# An antibody Fv against a bacterial DUF4911 protein

Picture a phenylalanine on a helix, with side chains from both chains of an antibody gathered around its ring. It belongs to our target, a bacterial DUF4911 domain-containing protein. Every structure and outcome we discuss is a computer's prediction, and none comes from an experiment.

Here is the target: MQRYFRVDRKNIAFLKFILEAYDGMAVMRTLGPHEGVVELMIAPDFERDVNEILDNLRGEFEVQPIDPPADIKEL

And here is the starting Fv: VH: EVQLQQSGTVLARPGASVKMSCEASGYTFTRYYMHWLKKRPGQGLEWIGTIYPGNGDTSYNQRFKGKAKLTAVTSTSTAYMELSSLTNEDSAVYYCTRVFGPLFRLALFAYWGQGTTLTVSS VL: DIQMTQTTSSLSASLGDRVTISCRASQDIDELLTWYQQKPDGTVKLLIYYASILRSGVPSRFSGSGSGTDYSLTISNLEQEDVANYFCQQFYSSPATFGGGTKLEIK

Predicted complex (target, then binder):
Amino acid sequence: MQRYFRVDRKNIAFLKFILEAYDGMAVMRTLGPHEGVVELMIAPDFERDVNEILDNLRGEFEVQPIDPPADIKEL
Amino acid sequence: EVQLQQSGTVLARPGASVKMSCEASGYTFTRYYMHWLKKRPGQGLEWIGTIYPGNGDTSYNQRFKGKAKLTAVTSTSTAYMELSSLTNEDSAVYYCTRVFGPLFRLALFAYWGQGTTLTVSS
Amino acid sequence: DIQMTQTTSSLSASLGDRVTISCRASQDIDELLTWYQQKPDGTVKLLIYYASILRSGVPSRFSGSGSGTDYSLTISNLEQEDVANYFCQQFYSSPATFGGGTKLEIK
């Protein structure tokens, strides 16, 4: 499952570190480093856990859900 | 608001055991790792170990294996630490801490109890 | 284990001053470093994590910087409430380890 977020540039590295510390939960790709746009690939069984982590982090810094950018490159 | 209320000061003899508590409120107790720390005067803090109250899983600093035992009771939202075979080296202030976010295995200690002072004297 | 060293154990400064507290790791810790404040009443707060990210609710006069083995906490415009012990902690590897602390007093 793919989700898209806007995150302050200064927090992208930390967010990536947190999410990737959990084996097989999610992988993060930075699409717009200056705009703070990130893509999150979430494993099927971990959607609730990822949402809970992101909801907690929103108390500390911006992690705003956005619509998929129009020009996303497929892998 | 998140609060961690620790049990009161303990006076103990060498060789005894003591069990101290950390009562949590203001969050979902079973979804956050709880850590325990030791502070001796004139020294930096030492990490003792952690427990995940949701399933009771523990991990310990090798230095404290056999010394400390961590448990949790979910019905009262209370974490416990038992210290055994006490010596003067165990005299310290002990803190419980809650991690930054749910499921965080990282040692980011966002909320701290007030500390429990243990004095071991002959 | 990774050793964390704060060579300055106490520091005295005036209201309104800027102070810098140093922390050194025995190896590269990739900015996986946290700063804490312990007030005289024993209350402990997390101020800064990931070397430079200010925790929500912490005054902007606090800042963190550094990389590799060398890290700093800077406090600008010192206020009376800043009287505390400040200590660093690495979360790069287990076990987590802490600096010895720097006690800040205002004169």

Numbering runs sequentially along each chain, without an antibody numbering scheme. Our phenylalanine is target F14, part of a hydrophobic patch with F17, I18 and Y22. Alongside lie the target's N56 and L57 and its acidic D49, E52 and E60. In each round, a script mutates the best design so far, the parent sequence, and we compare the two.

## The hydrophobic patch and its polar rim

We begin with heavy-chain G101L plus light-chain Y49Q + F91Y, and predicted affinity rises. The glycine only grazed target N56, whereas leucine rests against I18, N56 and L57, plausibly filling empty space. Light-chain Q49 still meets target F14, and light-chain Y91 sits more snugly against F17. Heavy-chain Y32 gains a hydrogen bond to target N56, while heavy-chain P102 takes over backbone bonding to target Y22 from its neighbors. We cannot divide the credit, and all three mutations enter the parent sequence.

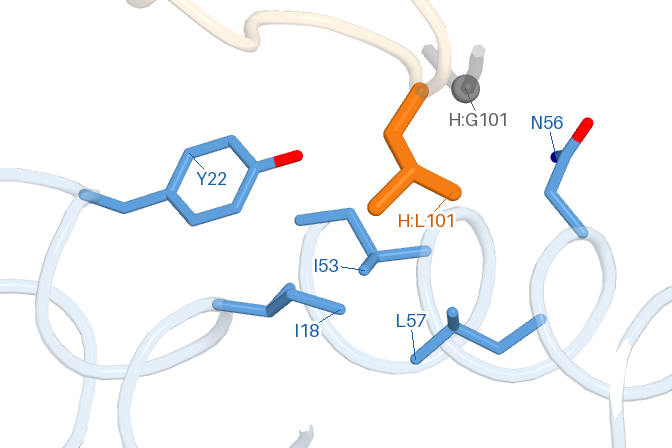
Heavy-chain G101L near target I18, N56 and L57, with the old side chain gray, the new one orange and target residues blue. Only one of the repeated predictions is pictured each time, with dashes for its possible hydrogen bonds; the description keeps to bonds found in a majority of the models.

Light-chain R55N, in CDR-L2, is predicted to weaken binding. Arginine forms a salt bridge with target E60, which the shorter, neutral asparagine hardly reaches. Heavy-chain F100 and L108 also lose touch with target F14. The lost charge pair is the likeliest cause, and the arginine stays.

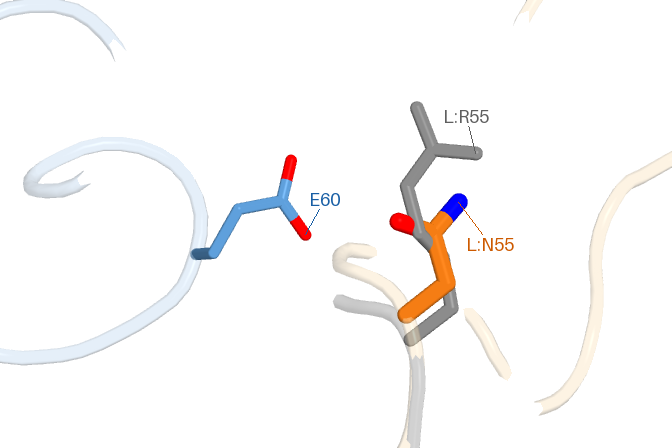
Light-chain R55N beside target E60.

With heavy-chain R31K + L106V and light-chain Q49L, predicted affinity is about unchanged. Arginine's broad guanidinium group bridges target D49 and E52, while lysine reaches only E52. The valine keeps the contact with target F17, and the leucine the one with F14. These positions may be tolerant, or the effects may cancel. We keep the parent sequence.

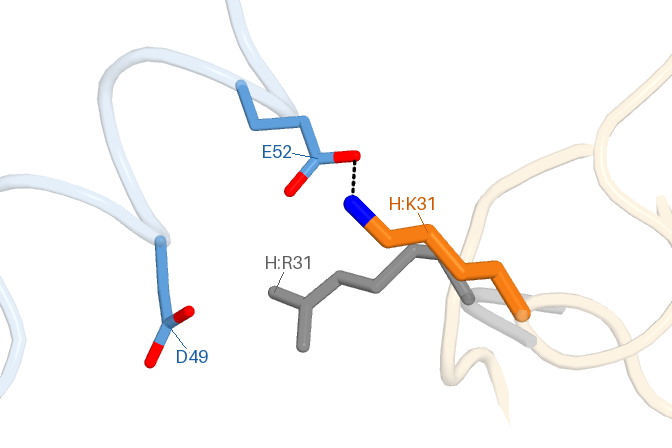
Heavy-chain R31K with target D49 and E52.

## The heavy-chain loops and their light-chain neighbors

Heavy-chain F100P + L103W + L106I, all in CDR-H3, is expected neither to help nor to hurt. Proline gives up the phenylalanine's contacts with target F14, L57 and E60. Tryptophan covers target Y22 and D49 as leucine did, and isoleucine adds A21 to its contact with F17. Nothing is carried forward, but the ring at heavy-chain 100 looks dispensable, at least in this company.

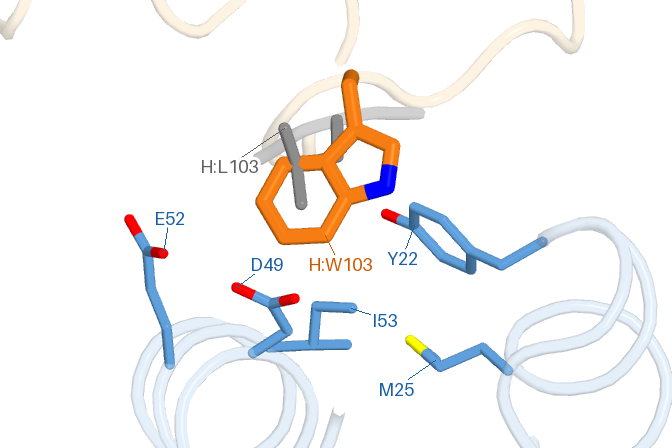
Heavy-chain L103W near target Y22, D49 and E52.

Next comes heavy-chain Y32K, which is predicted to bind much more weakly. The tyrosine's hydrogen bond to target N56 disappears, and lysine only brushes that residue. Heavy-chain L101 loses N56 too, and contacts with target F14 and F17 thin out. Perhaps the rigid ring both places a hydrogen bond and braces CDR-H3, jobs a flexible lysine does poorly. We keep the tyrosine.

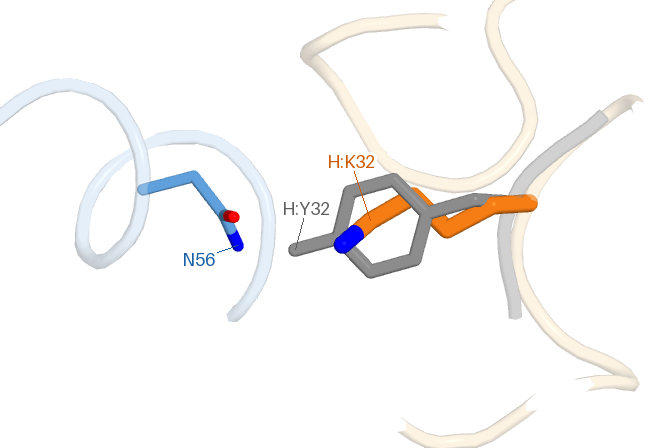
Heavy-chain Y32K beside target N56.

Heavy-chain R31K + F100Y + L103M leaves predicted binding roughly where it was. Lysine again pairs with target E52 alone. Tyrosine reproduces the phenylalanine's contacts with target F14, L57 and E60, and its hydroxyl finds no new bond. The flexible methionine keeps target Y22 and D49 and extends to I53. These conservative swaps are not adopted.

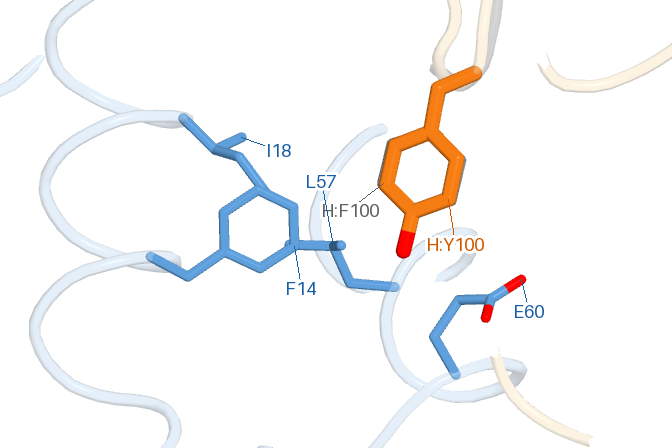
Heavy-chain F100Y among target F14, L57 and E60.

Heavy-chain L101F with light-chain I53L + Y91L is expected to hurt. The phenylalanine adds target I53 to the leucine's contacts, and the new light-chain leucines still meet target F14 and F17. However, heavy-chain F100 loses target F14 and L57, and heavy-chain P102 loses N56. The larger ring may displace its neighbors, though the light-chain mutations could also be responsible. The parent sequence stands.

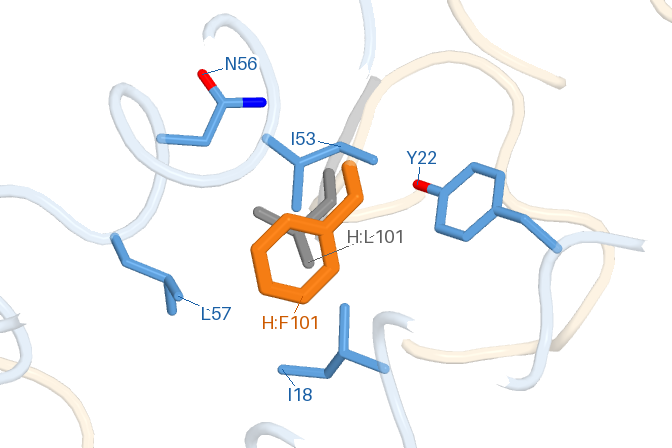
Heavy-chain L101F among target I18, I53, N56 and L57.

For heavy-chain F100K + F104W with light-chain Y50L, predicted affinity falls sharply. The Fv can no longer be placed reliably, so we can reason only from the old contacts. The mutations put a charge near target F14 and L57, enlarge the ring against Y22, and remove the ring lying over A13, F14 and F17. Any of these could matter, and we discard the set.

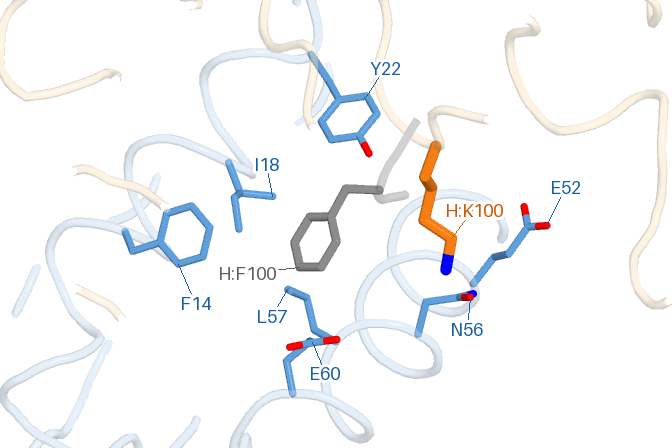
Heavy-chain F100K near target F14, L57 and E60, with the variant laid onto the parent sequence's pose.

Heavy-chain L101V + L103Y with light-chain L32R is predicted to destabilize the complex severely, and again the binding geometry is uncertain. The heavy-chain leucines met target I18, N56 and L57 at position 101, and Y22 and D49 at 103, while the light-chain leucine met F17. A shorter valine might leave a gap, and arginine brings charge to a hydrophobic spot, but neither idea is tested alone. None is kept.

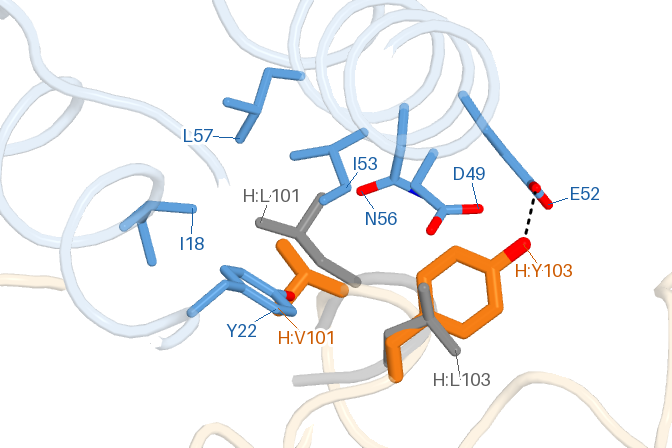
Heavy-chain L101V + L103Y near target I18, Y22, D49 and L57.

## Around target E60, F17 and F14

Light-chain S56H makes little difference to predicted affinity. Serine's hydrogen bond to the backbone of target G59 gives way to simple contact from the histidine. The backbone hydrogen bond to target E60 survives, as it can with many side chains. The exchange appears even, and serine stays.

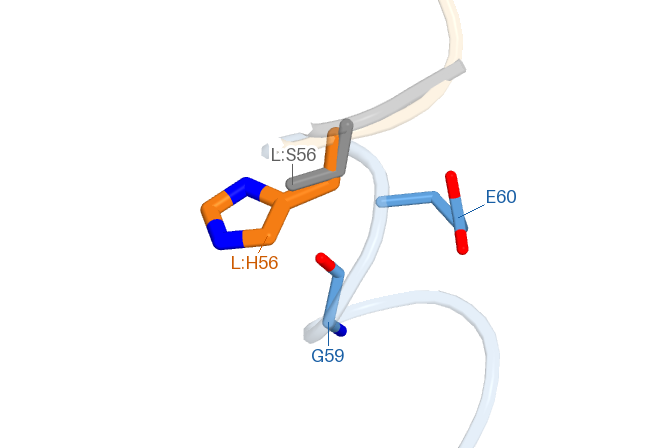
Light-chain S56H with target G59 and E60.

Light-chain L32P, in CDR-L1, is predicted to bind more tightly. Proline touches target F17 just as leucine did, and the new contacts appear elsewhere: heavy-chain F104 and L106 now reach target A21. A compact, rigid residue may let CDR-H3 settle closer to the helix. Proline joins the parent sequence.

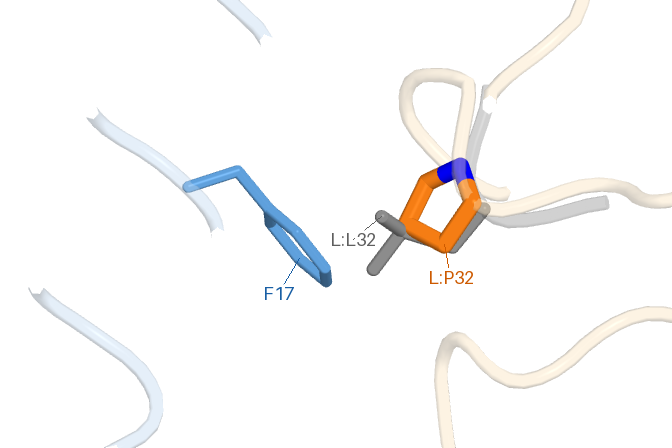
Light-chain L32P against target F17.

Heavy-chain P102L + L108S with light-chain Y50S is expected to hurt badly, and no dependable arrangement of the complex emerges. The proline lay against target E52 and N56, with its backbone bonded to Y22, and replacing it may loosen the loop. Both serines remove nonpolar surface that covered target F14. We cannot single out a cause, and we drop all three.

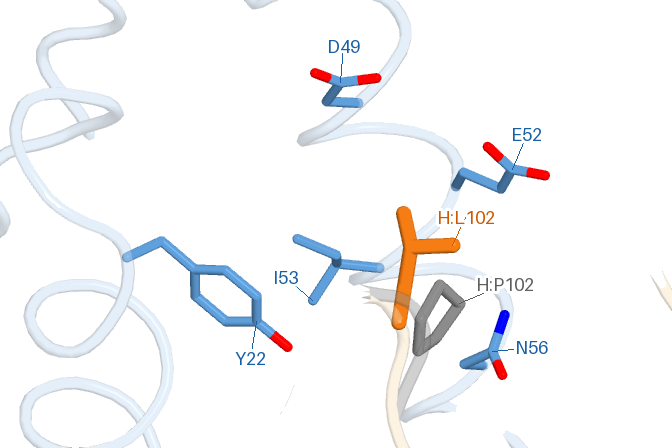
Heavy-chain P102L near target Y22, E52 and N56.

Heavy-chain L106I with light-chain Y50K + R55D is predicted to weaken binding greatly. Aspartate replaces the salt bridge to target E60 with a nearby like charge, which should repel. Lysine still reaches target F14 and F17 but loses A13, and the isoleucine keeps only A21. Because that isoleucine appeared in an earlier neutral set, suspicion falls mainly on the light-chain pair. The parent sequence is unchanged.

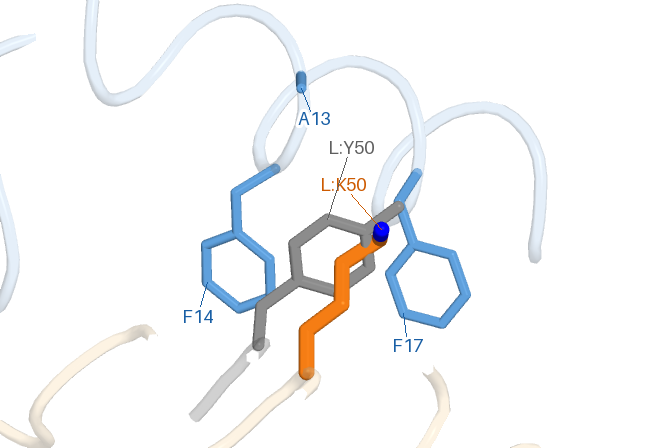
Light-chain Y50K with target A13, F14 and F17.

Now take light-chain Y50S alone: predicted affinity falls. Tyrosine spans target A13, F14 and F17, whereas serine reaches only F14, and heavy-chain L108 slips off F14 as well. A hydroxyl without the ring seems insufficient, so tyrosine stays. The drop is smaller than when heavy-chain P102L + L108S came along, suggesting that pair added damage of its own.

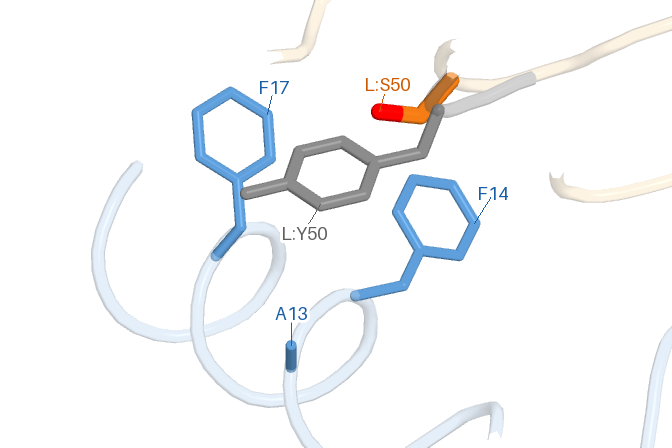
Light-chain Y50S with target A13, F14 and F17.

## Where CDR-H3 and the light chain meet the target

Heavy-chain F100L is predicted to strengthen binding. Leucine keeps the contact with target E60 but lets go of F14 and L57. Meanwhile, light-chain Q49 gains a hydrogen bond to target E60, and heavy-chain P102 reaches target I53. A smaller side chain may give these neighbors room, although the earlier set containing proline here brought no gain. Leucine goes into the parent sequence.

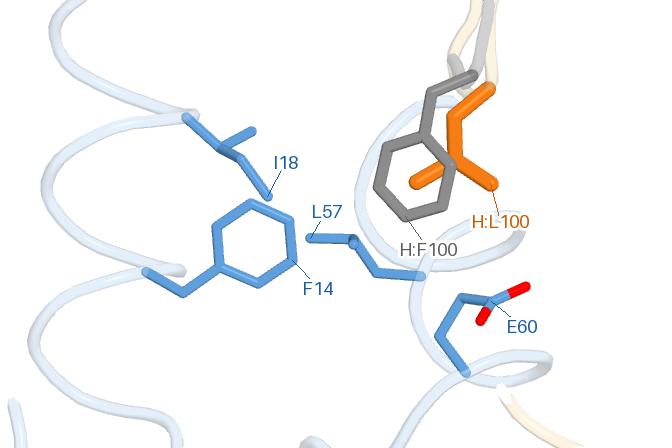
Heavy-chain F100L near target F14, L57 and E60.

With light-chain Y50R, predicted affinity falls steeply, and the Fv has no well-defined position on the target. The tyrosine's partners, target A13, F14 and F17, are all nonpolar and offer nothing to balance a charge. Every replacement tried here, alone or in combination, is consistent with a preference for the aromatic ring, which we retain.

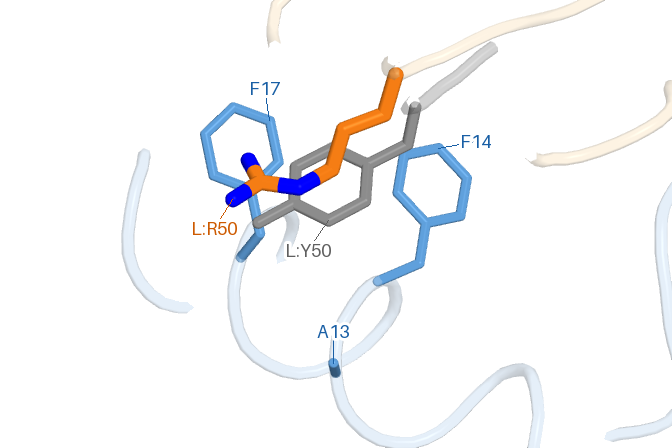
Light-chain Y50R near target A13, F14 and F17.

Heavy-chain L101Y is predicted to bind far more weakly. Tyrosine meets the same target I18, N56 and L57, but its surroundings suffer. Heavy-chain Y32 loses its hydrogen bond to target N56, heavy-chain L100 loses E60, and heavy-chain L108 loses F14. As with phenylalanine, we can infer that a ring is too bulky for this space. Leucine stays.

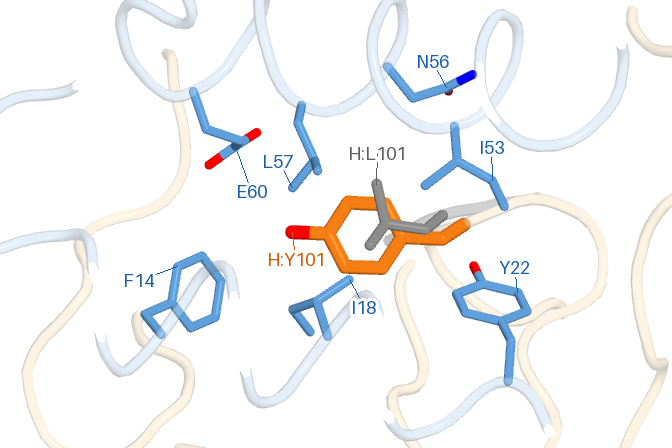
Heavy-chain L101Y among target I18, N56 and L57.

Light-chain P32F is predicted to destabilize the complex substantially. The phenylalanine still contacts target F17, and heavy-chain F104 now does too, so the contacts do not explain the result. Extra bulk or the loss of proline's rigidity would fit the preference for proline over leucine. We keep the proline.

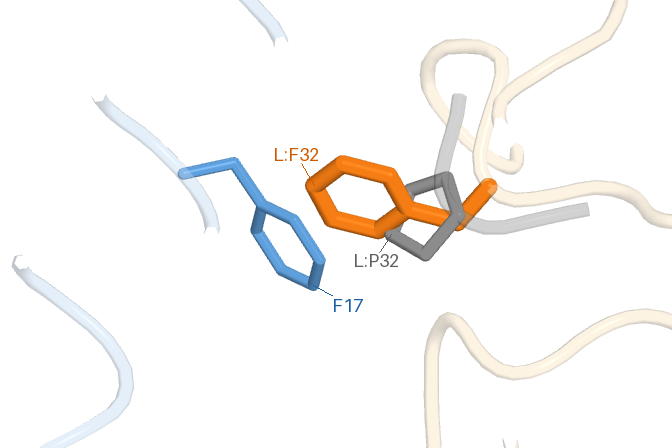
Light-chain P32F against target F17.

## What this target wants

The best design overall carries heavy-chain F100L + G101L and light-chain L32P + Y49Q + F91Y. It is predicted to bind much more tightly than the starting Fv, and its interface is modelled with confidence.

Its sequence: VH: EVQLQQSGTVLARPGASVKMSCEASGYTFTRYYMHWLKKRPGQGLEWIGTIYPGNGDTSYNQRFKGKAKLTAVTSTSTAYMELSSLTNEDSAVYYCTRVLLPLFRLALFAYWGQGTTLTVSS VL: DIQMTQTTSSLSASLGDRVTISCRASQDIDEPLTWYQQKPDGTVKLLIQYASILRSGVPSRFSGSGSGTDYSLTISNLEQEDVANYFCQQYYSSPATFGGGTKLEIK

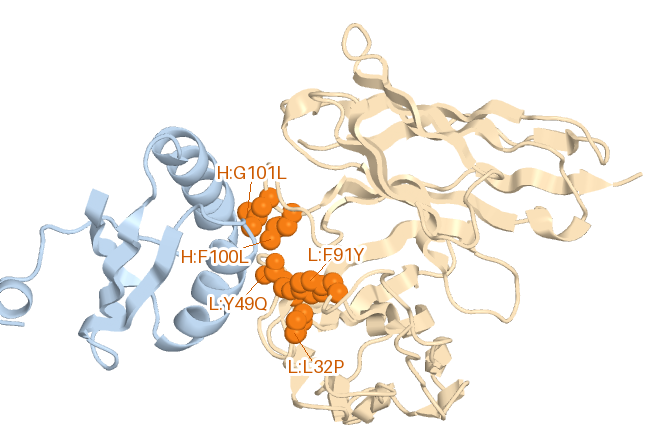
The whole final complex, with the target pale blue, the binder pale orange and side chains that differ from the start as orange spheres.

On the hydrophobic patch, the predictions favor an aromatic ring at light-chain 50, spanning target A13, F14 and F17, and a compact proline at light-chain 32 beside F17. In CDR-H3 they favor leucine at heavy-chain 101, against target I18, N56 and L57, and leucine over phenylalanine at heavy-chain 100. Heavy-chain P102, F104 and L108 complete this surface, though none is tested alone.

On the rim, they favor specific polar partners: heavy-chain Y32 hydrogen-bonded to target N56, and light-chain R55 paired with target E60, supported by light-chain Q49. Heavy-chain 31, 103 and 106 and light-chain 56 appear more forgiving, mostly on evidence from combined mutations.

The predictions argue against a small or charged side chain at light-chain 50, lysine at heavy-chain 32, losing or reversing the charge facing target E60, and aromatic bulk at heavy-chain 101 or light-chain 32. Throughout, they tend to favor side chains that cover their own part of the target while leaving their neighbors' contacts intact.